Researcher: The target is a bacterial phosphoribosyl-AMP cyclohydrolase: MIQLDFAKSKDGLLPAIVQDYLSGDVLMLAYINQESWEKTLQTGKAHFWSRSRHMLWLKGETSGHVQLIREVLVDCDQDTVVFKVDQLGGAACHKGYGSCFYRRVTDDSLTIIGEKVFDPSAVYGKK

The starting nanobody, numbered sequentially along its chain, is: DVQLVESGGGLVQPGGSLRLSCAASESITNVLSDAWYRQGPGEQRELVAVIHYGGGEHYADSVKGRFTISRDNAKNMVYLLMSNLRPEDTAVYYCNRDINIPWGQGTQVTVSS

Computed backbone of the complex, before any changes:
């Protein structure tokens, strides 16, 4: 198993960028430790470490909308990774967008630039 | 350049079975996972199944319990065993092993009553 330089970080956490395998869109960023790294490679599903909950976090565990690992890139210092995934359900963001990065900074405001994979009002009003 | 060739499709009655094969023109090593996708008429390409190099498998909800993905590393082959086929499984099926390898032409599966 490829080892990452977790000792480089004081809290033993390293960033993981999640990117859609087919489109190349950046979906989210989260943090991994040794345990979540190993679980990700062993299961082929993206696992992270939740700092607020102090526990292993399988993305999409409750919904079934997990992120299936298709490719993993490691940076030159072995302290950052990219998970290239098939995002089940099509939305990494609970706001209905395919990516958590759906807002652009303009002047003094945020402008929505993404399209919803589902409409939260339609979903909450229909299902 | 590596080419992927899907085969094993055909016309089948509902409830039938087919086994799809994915061959590569050159040996492909060091991939974390292999996948099958499908695209029906007028539809977007959708994920069908994924197999992780450690043996873990995932299936789309619409095919769970009916389809099985497998891999033969010695032969450099990926398979999709389809059973209890339904008309909604009608599609062109594509394998994918590495994003840098062009999509093959796919193999047509037609399920008609």
């Amino acid at each position: 198993m490829i080892q990452l330089d977790f000792a480089k970080s004081k809290d033993g956490l390293l960033p993981a960028i999640v990117q859609d395998y087919l489109s190349g869109d950046v979906l989210m960023l989260a943090y991994i430790n040794q345990e979540s790294w190993e679980k990700t490679l062993q299961t082929g599903k993206a696992h992270f470490w939740s700092r607020s909950r102090h526990m292993l976090w399988l993305k999409g565990e409750t919904s079934g909308h997990v992120q299936l690992i298709r490719e993993v890139l490691v940076d030159c210092d072995q302290d950052t990774v990219v998970f290239k995934v098939d995002q089940l359900g099509g939305a990494a963001c609970h706001k209905g967008y395919g990516s958590c990065f759906y807002r652009r900074v303009t002047d003094d405001s945020l402008t929505i630039i993404g399209e919803k994979v589902f409409d939260p009002s339609a979903v909450y009003g229909k299902k | 350049d590596v080419q992927l060739v899907e085969s094993g499709g055909g016309l089948v009655q509902p409830g039938g079975s087919l086994r799809l094969s994915c061959a590569a023109s050159e040996s492909i090593t060091n991939v974390l996972s292999d996948a099958w996708y499908r695209q029906g008429p007028g539809e977007q390409r959708e994920l069908v199944a994924v197999i992780h190099y450690g043996g873990g498998e995932h299936y789309a909800d619409s095919v769970k319990g009916r389809f099985t993905i497998s891999r033969d590393n010695a032969k450099n082959m990926v398979y999709l065993l389809m059973s209890n086929l339904r008309p909604e499984d009608t599609a062109v099926y594509y394998c994918n092993r590495d994003i840098n390898i062009p999509w093959g032409q796919g193999t047509q599966v037609t399920v008609s009553s």

Modeller: All structures and outcomes here come from computation, not from experiment.

Researcher: What does His52Tyr do in the binder's CDR2?

Modeller: Computed binding goes down. His52 hydrogen-bonds to the backbone of target Leu41 and rests against target Thr43 and Gly44. Tyrosine bonds instead to the target backbone at Gly44 and Ile69, while binder Ser33 loses its own bond to Ile69. The longer side chain may disturb a useful arrangement.

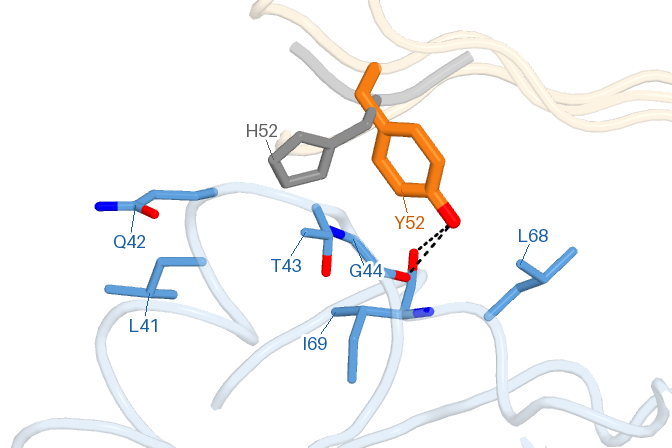
His52Tyr, with the old side chain gray, the new one orange, and target residues including Leu41, Gly44 and Ile69 blue. Throughout, dashed lines are the polar contacts of just the one model drawn; the text follows the consensus of the predictions, so the two can differ.

Researcher: And Leu32Ile + Asp34Glu + Val50Asn + His52Gln, across CDR1 and CDR2?

Modeller: This variant lowers computed binding. Ile32 adds contact with target Ile69, but Asn50 loses target Arg70, and Gln52 keeps only target Gly44. Binder Ile99 also loses its backbone hydrogen bond to target Tyr21. The losses probably outweigh the gain, though no single substitution can be blamed.

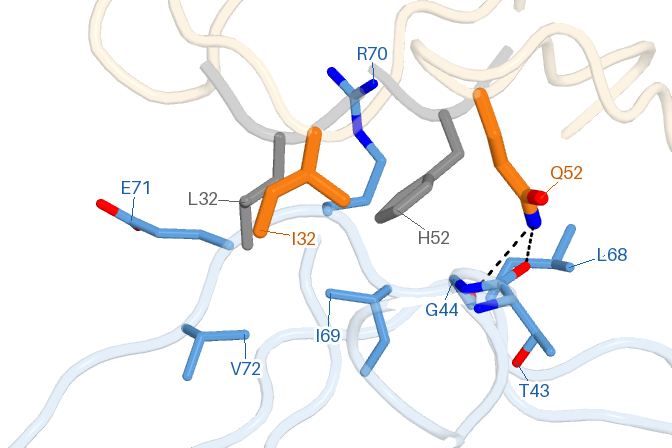
Leu32Ile and His52Gln beside target Gly44, Ile69, Glu71 and Val72.

Researcher: What about Leu32Gln + Ser33Glu + His52Tyr + Ile99Pro?

Modeller: Computed binding drops sharply, and the binder cannot be placed reliably. In the template, meaning the best design so far, Ser33 hydrogen-bonds to target Ile69 and Arg70. Glutamate may not fit there, and proline in CDR3 could disrupt the backbone bond to target Tyr21.

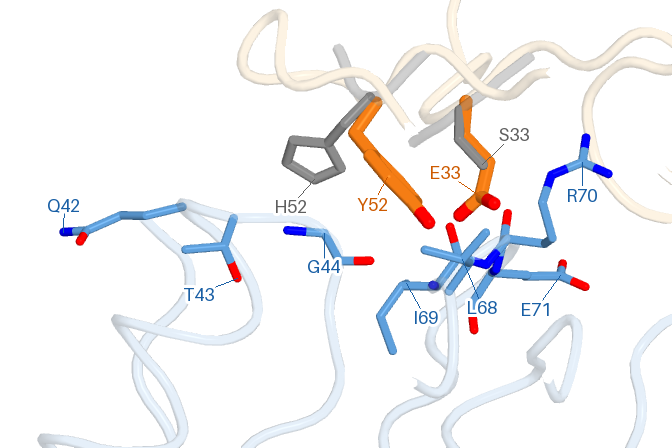
Ser33Glu and His52Tyr, overlaid on the template's pose, near target Gly44, Ile69 and Arg70.

Researcher: How does Ser33Arg + Asp34Ser + Asp98Leu + Ile99Val fare?

Modeller: It sends computed binding far down, leaving no dependable pose. It removes acidic residues at the edges of target Arg70 and Tyr21 and adds a positive charge where Ser33 meets that arginine, so repulsion is a possible cause.

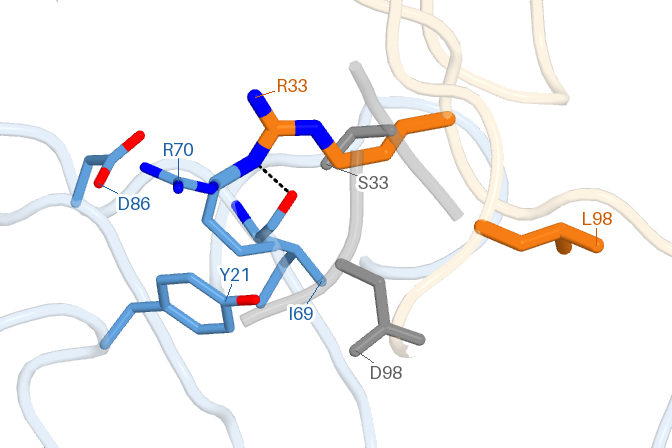
Ser33Arg and Asp98Leu with target Tyr21, Ile69, Arg70 and Asp86.

Researcher: What happens with Asp34Glu + His52Phe + His58Gln + Tyr59Ser?

Modeller: Computed binding goes up, and this becomes the template. Phe52 gives up histidine's hydrogen bond and lies against target Gly44 and Leu68, a plausible home for a nonpolar ring. Gln58, also in CDR2, keeps target Leu68 and reaches Leu88. Glu34 still only grazes target Arg70, and position 59 makes no lasting contact. The new packing may explain the gain, but the substitutions share the credit.

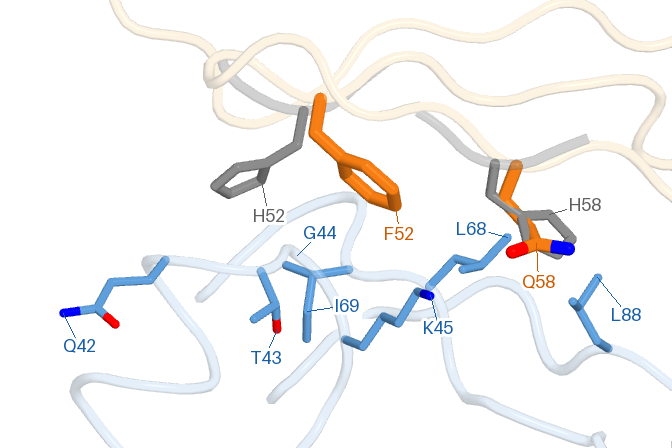
His52Phe and His58Gln near target Gly44, Leu68 and Leu88.

Researcher: On that template, what does Ser33Ala + Phe52Asn + Asn96Leu + Ile99Phe do?

Modeller: Computed binding falls steeply, with no trustworthy placement. The side chain of Asn96 in CDR3 normally hydrogen-bonds to target Tyr21 and Arg70, and that of Ser33 to the backbone of target Ile69. Leucine and alanine cannot make those bonds, which probably contributes.

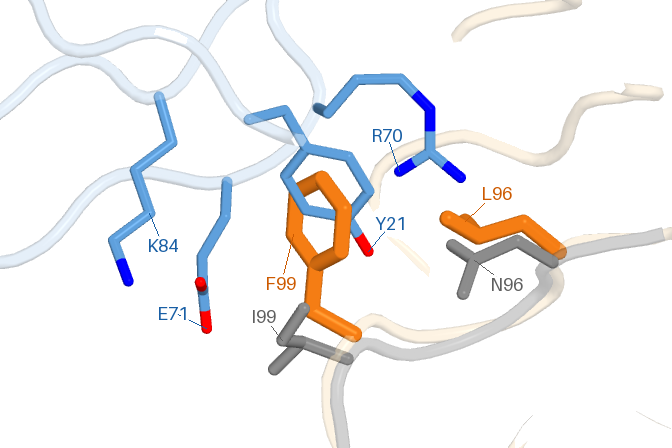
Ile99Phe and Asn96Leu, overlaid on the template's pose, with target Tyr21, Arg70 and Glu71.

Researcher: And Ala35Leu alone, in CDR1?

Modeller: There is a large drop in computed binding. Alanine's methyl group sits against target Arg70. The variant's pose is too uncertain to read, but the likely explanation is that leucine needs more room than this spot offers.

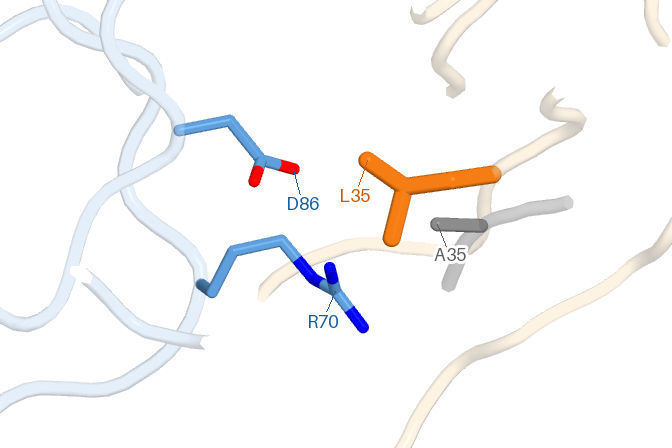
Ala35Leu beside target Arg70 and Asp86.

Researcher: What comes of Ser33Thr + Phe52Asp + Asp98Tyr + Ile99Phe?

Modeller: Computed binding goes far down, and no convincing pose emerges. Aspartate puts a charge where a ring meets target Leu68, threonine adds a branch near target Ile69, and aromatic residues arrive by target Tyr21. Any of these could interfere.

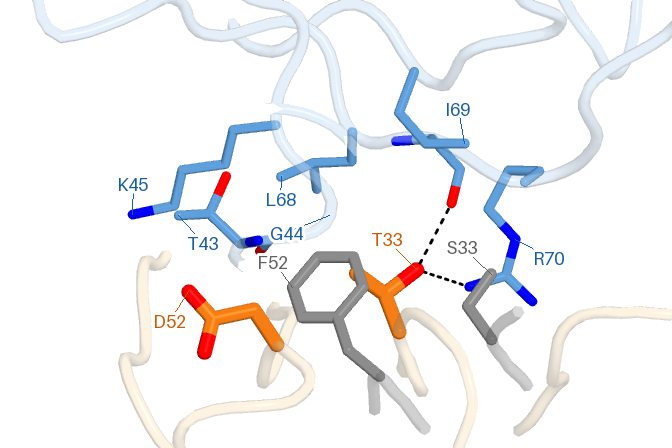
Ser33Thr and Phe52Asp with target Gly44, Leu68, Ile69 and Arg70.

Researcher: What about Glu34Arg?

Modeller: That cuts computed binding sharply. Glu34 only brushes target Arg70, and Arg34 finds no stable partner. Binder Arg97 gains a backbone bond to Arg70, but binder Leu32, Ala35 and Val50 lose contact with target Glu71, Arg70 and Leu68, respectively. Reversing a charge near the target's arginine may loosen the surrounding interface.

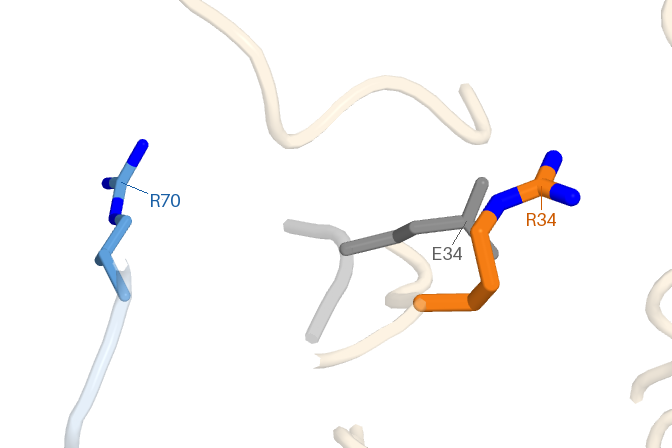
Glu34Arg with target Arg70.

Researcher: How does Gln58Asn compare?

Modeller: Computed binding is about level, so the template keeps Gln58. The shorter amide holds target Leu68 but misses Leu88. Meanwhile, binder Ser33 gains a bond to the backbone of target Arg70, and Phe52 trades target Leu68 for Leu41 and Thr43. These shifts may cancel out.

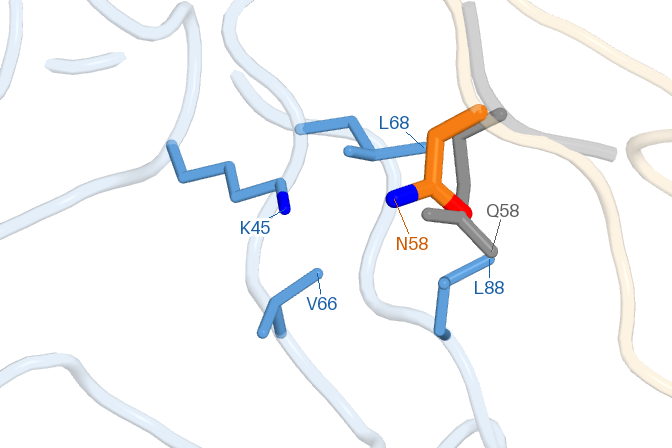
Gln58Asn near target Leu68 and Leu88.

Researcher: And Ile99Arg, in CDR3?

Modeller: Computed binding rises, and Arg99 joins the template. Like isoleucine, it lies against target Tyr21 and Glu71, but it adds a salt bridge to Glu71 and a backbone hydrogen bond to Tyr21. Its long stem and charged tip seem to suit this aromatic and acidic patch, despite the positive target Lys84 nearby.

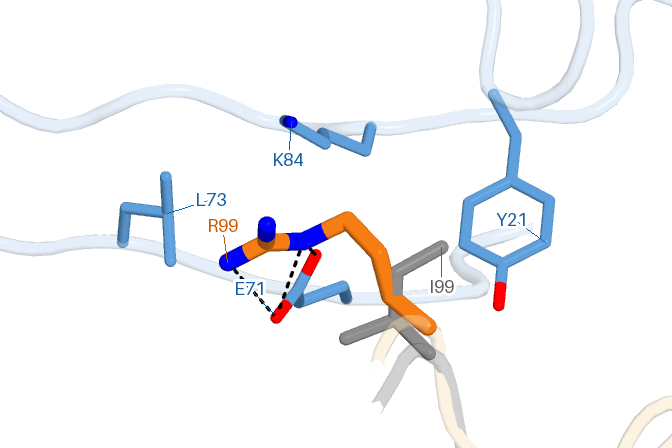
Ile99Arg with target Tyr21, Glu71 and Lys84.

Researcher: What does Leu32Asp + Glu34Trp + Phe52Leu + Gln58Trp give?

Modeller: A steep fall in computed binding. Leu52 and Trp58 keep their predecessors' partners, but Asp32 loses leucine's packing against target Glu71 and Val72, perhaps repelled by the glutamate. Binder Tyr53 now bonds to the backbone of target Ile69 in place of Ser33, and binder Ala35 and Tyr37 lose packing against target Arg70 and Asp86. The individual effects cannot be separated.

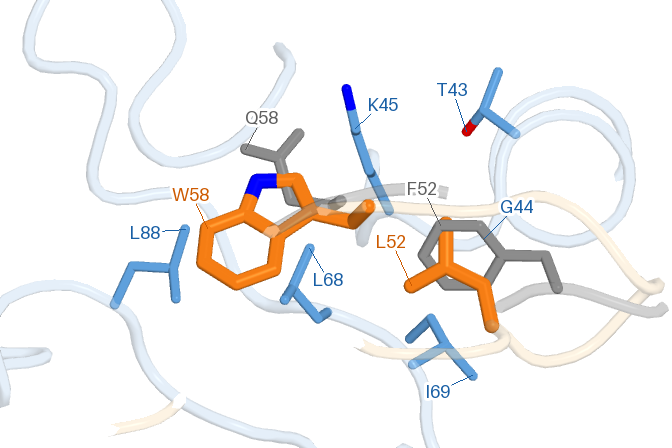
Phe52Leu and Gln58Trp beside target Gly44, Leu68 and Leu88.

Researcher: And Phe52Leu + Arg97Ala + Asp98Tyr + Arg99Pro?

Modeller: Computed binding goes down a long way, and the binder's position is unresolved. Proline cannot keep Arg99's salt bridge to target Glu71, and changing consecutive residues may also reshape CDR3.

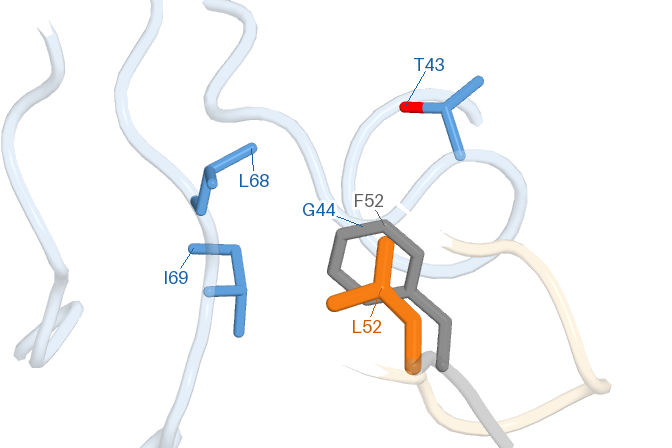
Phe52Leu, overlaid on the template's pose, near target Thr43, Gly44, Leu68 and Ile69.

Researcher: What about Phe52Lys by itself?

Modeller: It brings computed binding down. Lysine keeps contact with target Gly44 and Leu68 and bonds to the backbone of Thr43, but its charge sits near target Lys45. Binder Leu32, Ser33 and Ala35 lose contacts, although Ser33 and Tyr53 gain others. Repulsion and a disturbed CDR1 could both matter.

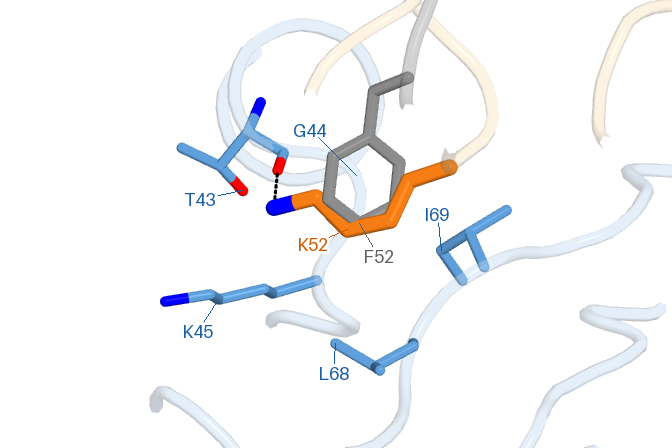
Phe52Lys with target Thr43, Gly44, Lys45 and Leu68.

Researcher: And Ser33Glu by itself?

Modeller: Computed binding drops heavily, with no reliable pose. Glutamate might look like a partner for target Arg70, but serine already hydrogen-bonds to that residue and to the backbone of target Ile69. A close fit against the strand seems to matter more than an opposite charge.

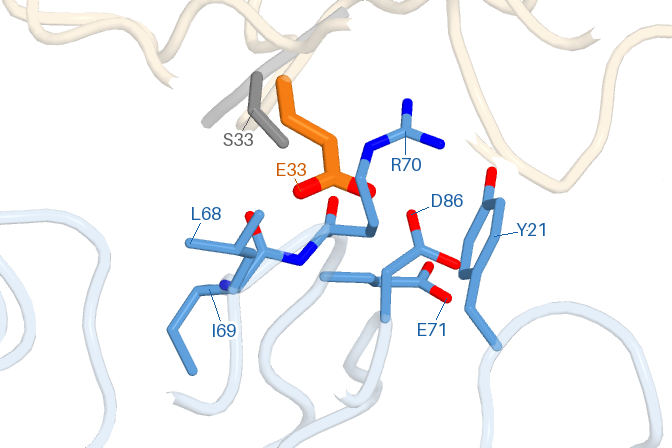
Ser33Glu, overlaid on the template's pose, beside target Ile69, Arg70 and Glu71.

Researcher: How does Ser33Trp + Val50Gln + Gln58Phe + Arg99Asp turn out?

Modeller: Computed binding goes down, and the pose shifts. Trp33 still contacts target Arg70 but loses the Ile69 bond, and Gln50 only skims target Leu68 and Arg70, where valine packs. Phe58 keeps the same partners, while Asp99 forms a salt bridge with target Arg70, replacing the one to Glu71. That apparently fails to offset the losses, which include binder Tyr37's hydrogen bond to target Asp86.

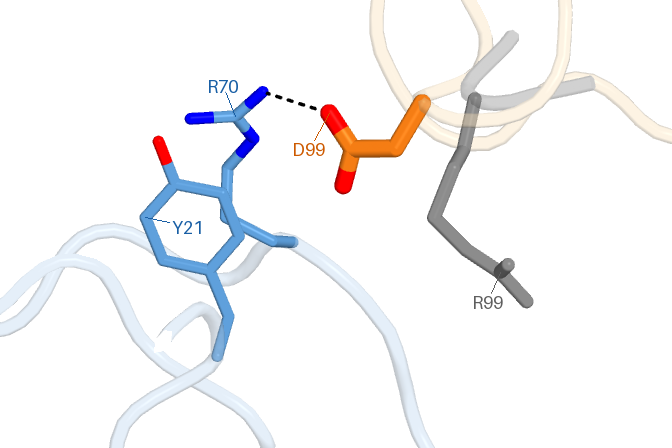
Arg99Asp with target Tyr21 and Arg70, the template overlaid on the new pose.

Researcher: What does Gly54Lys do in CDR2?

Modeller: Computed binding goes up, and Lys54 is carried forward. Glycine has no consistent contact, whereas lysine reaches Gln42 on a target helix. Binder Phe52 moves from target Leu68 to Leu41 and Thr43, and Ser33 adds packing against target Arg70. The benefit seems to come from broader contact, since no new salt bridge appears.

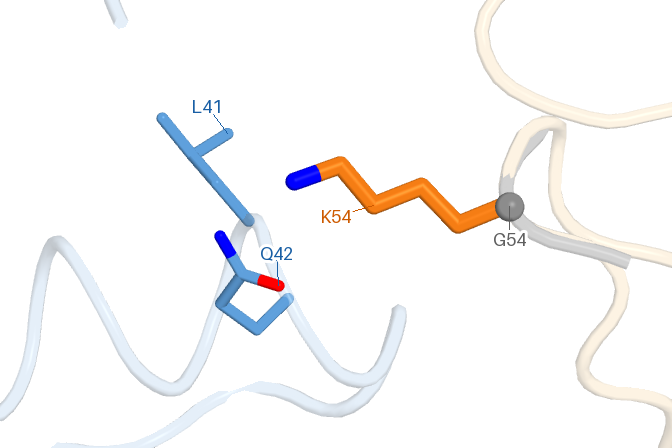
Gly54Lys beside target Leu41 and Gln42.

Researcher: And Val31Pro, in CDR1?

Modeller: Computed binding is essentially unchanged, and Val31 stays. Neither residue engages the target steadily, which may explain the tolerance, although binder Ser33 loses its packing against target Arg70.

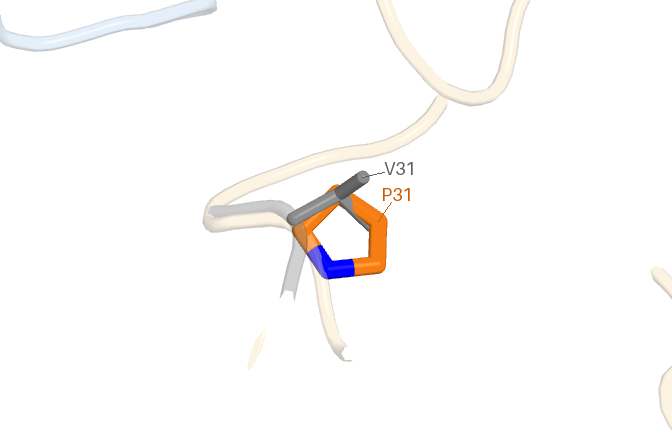
Val31Pro, with no target residue near enough to show.

Researcher: What happens with Ser33Tyr + Ser59Ile + Asn96Glu + Arg99Asn?

Modeller: Computed binding falls sharply, and the binder sits differently. Tyr33, Glu96 and Asn99 all turn to target Lys45, abandoning the network around target Tyr21, Ile69, Arg70 and Glu71. Ile59 has no regular partner. The new contacts appear to be a poor exchange.

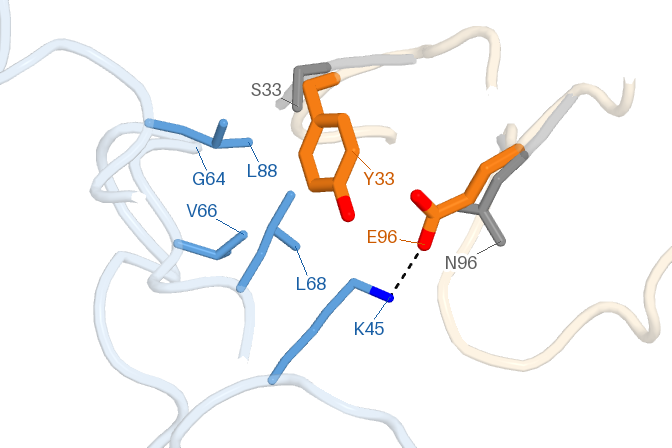
Ser33Tyr and Asn96Glu near target Lys45, Val66 and Leu88, the template overlaid on the new pose.

Researcher: Which design is best overall?

Modeller: The one carrying Asp34Glu + His52Phe + Gly54Lys + His58Gln + Tyr59Ser + Ile99Arg. Its computed binding is far above the starting design's, and its interface is predicted with moderate confidence. Its sequence is: DVQLVESGGGLVQPGGSLRLSCAASESITNVLSEAWYRQGPGEQRELVAVIFYKGGEQSADSVKGRFTISRDNAKNMVYLLMSNLRPEDTAVYYCNRDRNIPWGQGTQVTVSS

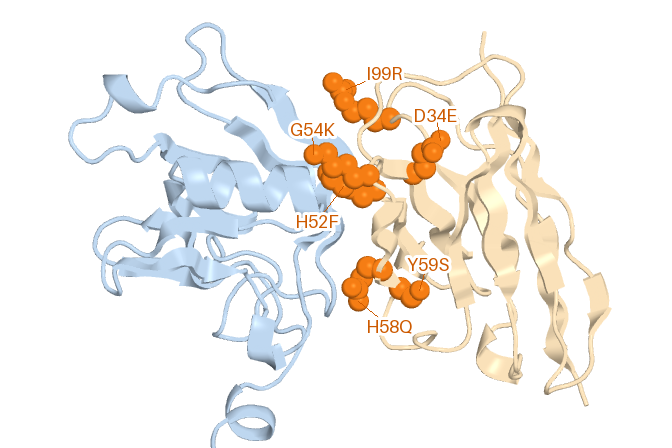
The final complex, with the target pale blue, the binder pale orange, and side chains that differ from the start as orange spheres.

Researcher: What does this target want from a binder?

Modeller: The predictions favor a close fit around target Arg70. On the binder, that means a small hydrogen-bonding Ser33, a tiny Ala35, a nonpolar Val50, and Asn96 linking the arginine to target Tyr21. Single substitutions support this at 33 and 35, while the case for 50 and 96 rests on contacts and combined changes.

Around that core, they favor hydrophobic Leu32 against target Glu71 and Val72, Arg99 pairing with Glu71, and Phe52 and a long Lys54 against the target helix. Either glutamine or asparagine serves at binder position 58, beside target Leu68. The framework contributes too, though no variant tests it: Tyr37, Leu47 and Trp103 cover target Leu22 and Asp86, Tyr37 also bonds to Arg70, and Asp61 bonds to target His65.

The predictions argue against extra bulk at binder positions 33 and 35, arginine at 34, and tyrosine or lysine at 52. A positive side chain depends on its neighbors: computed binding goes up with one beside target Glu71 or Gln42, and down with one introduced beside target Arg70 or Lys45.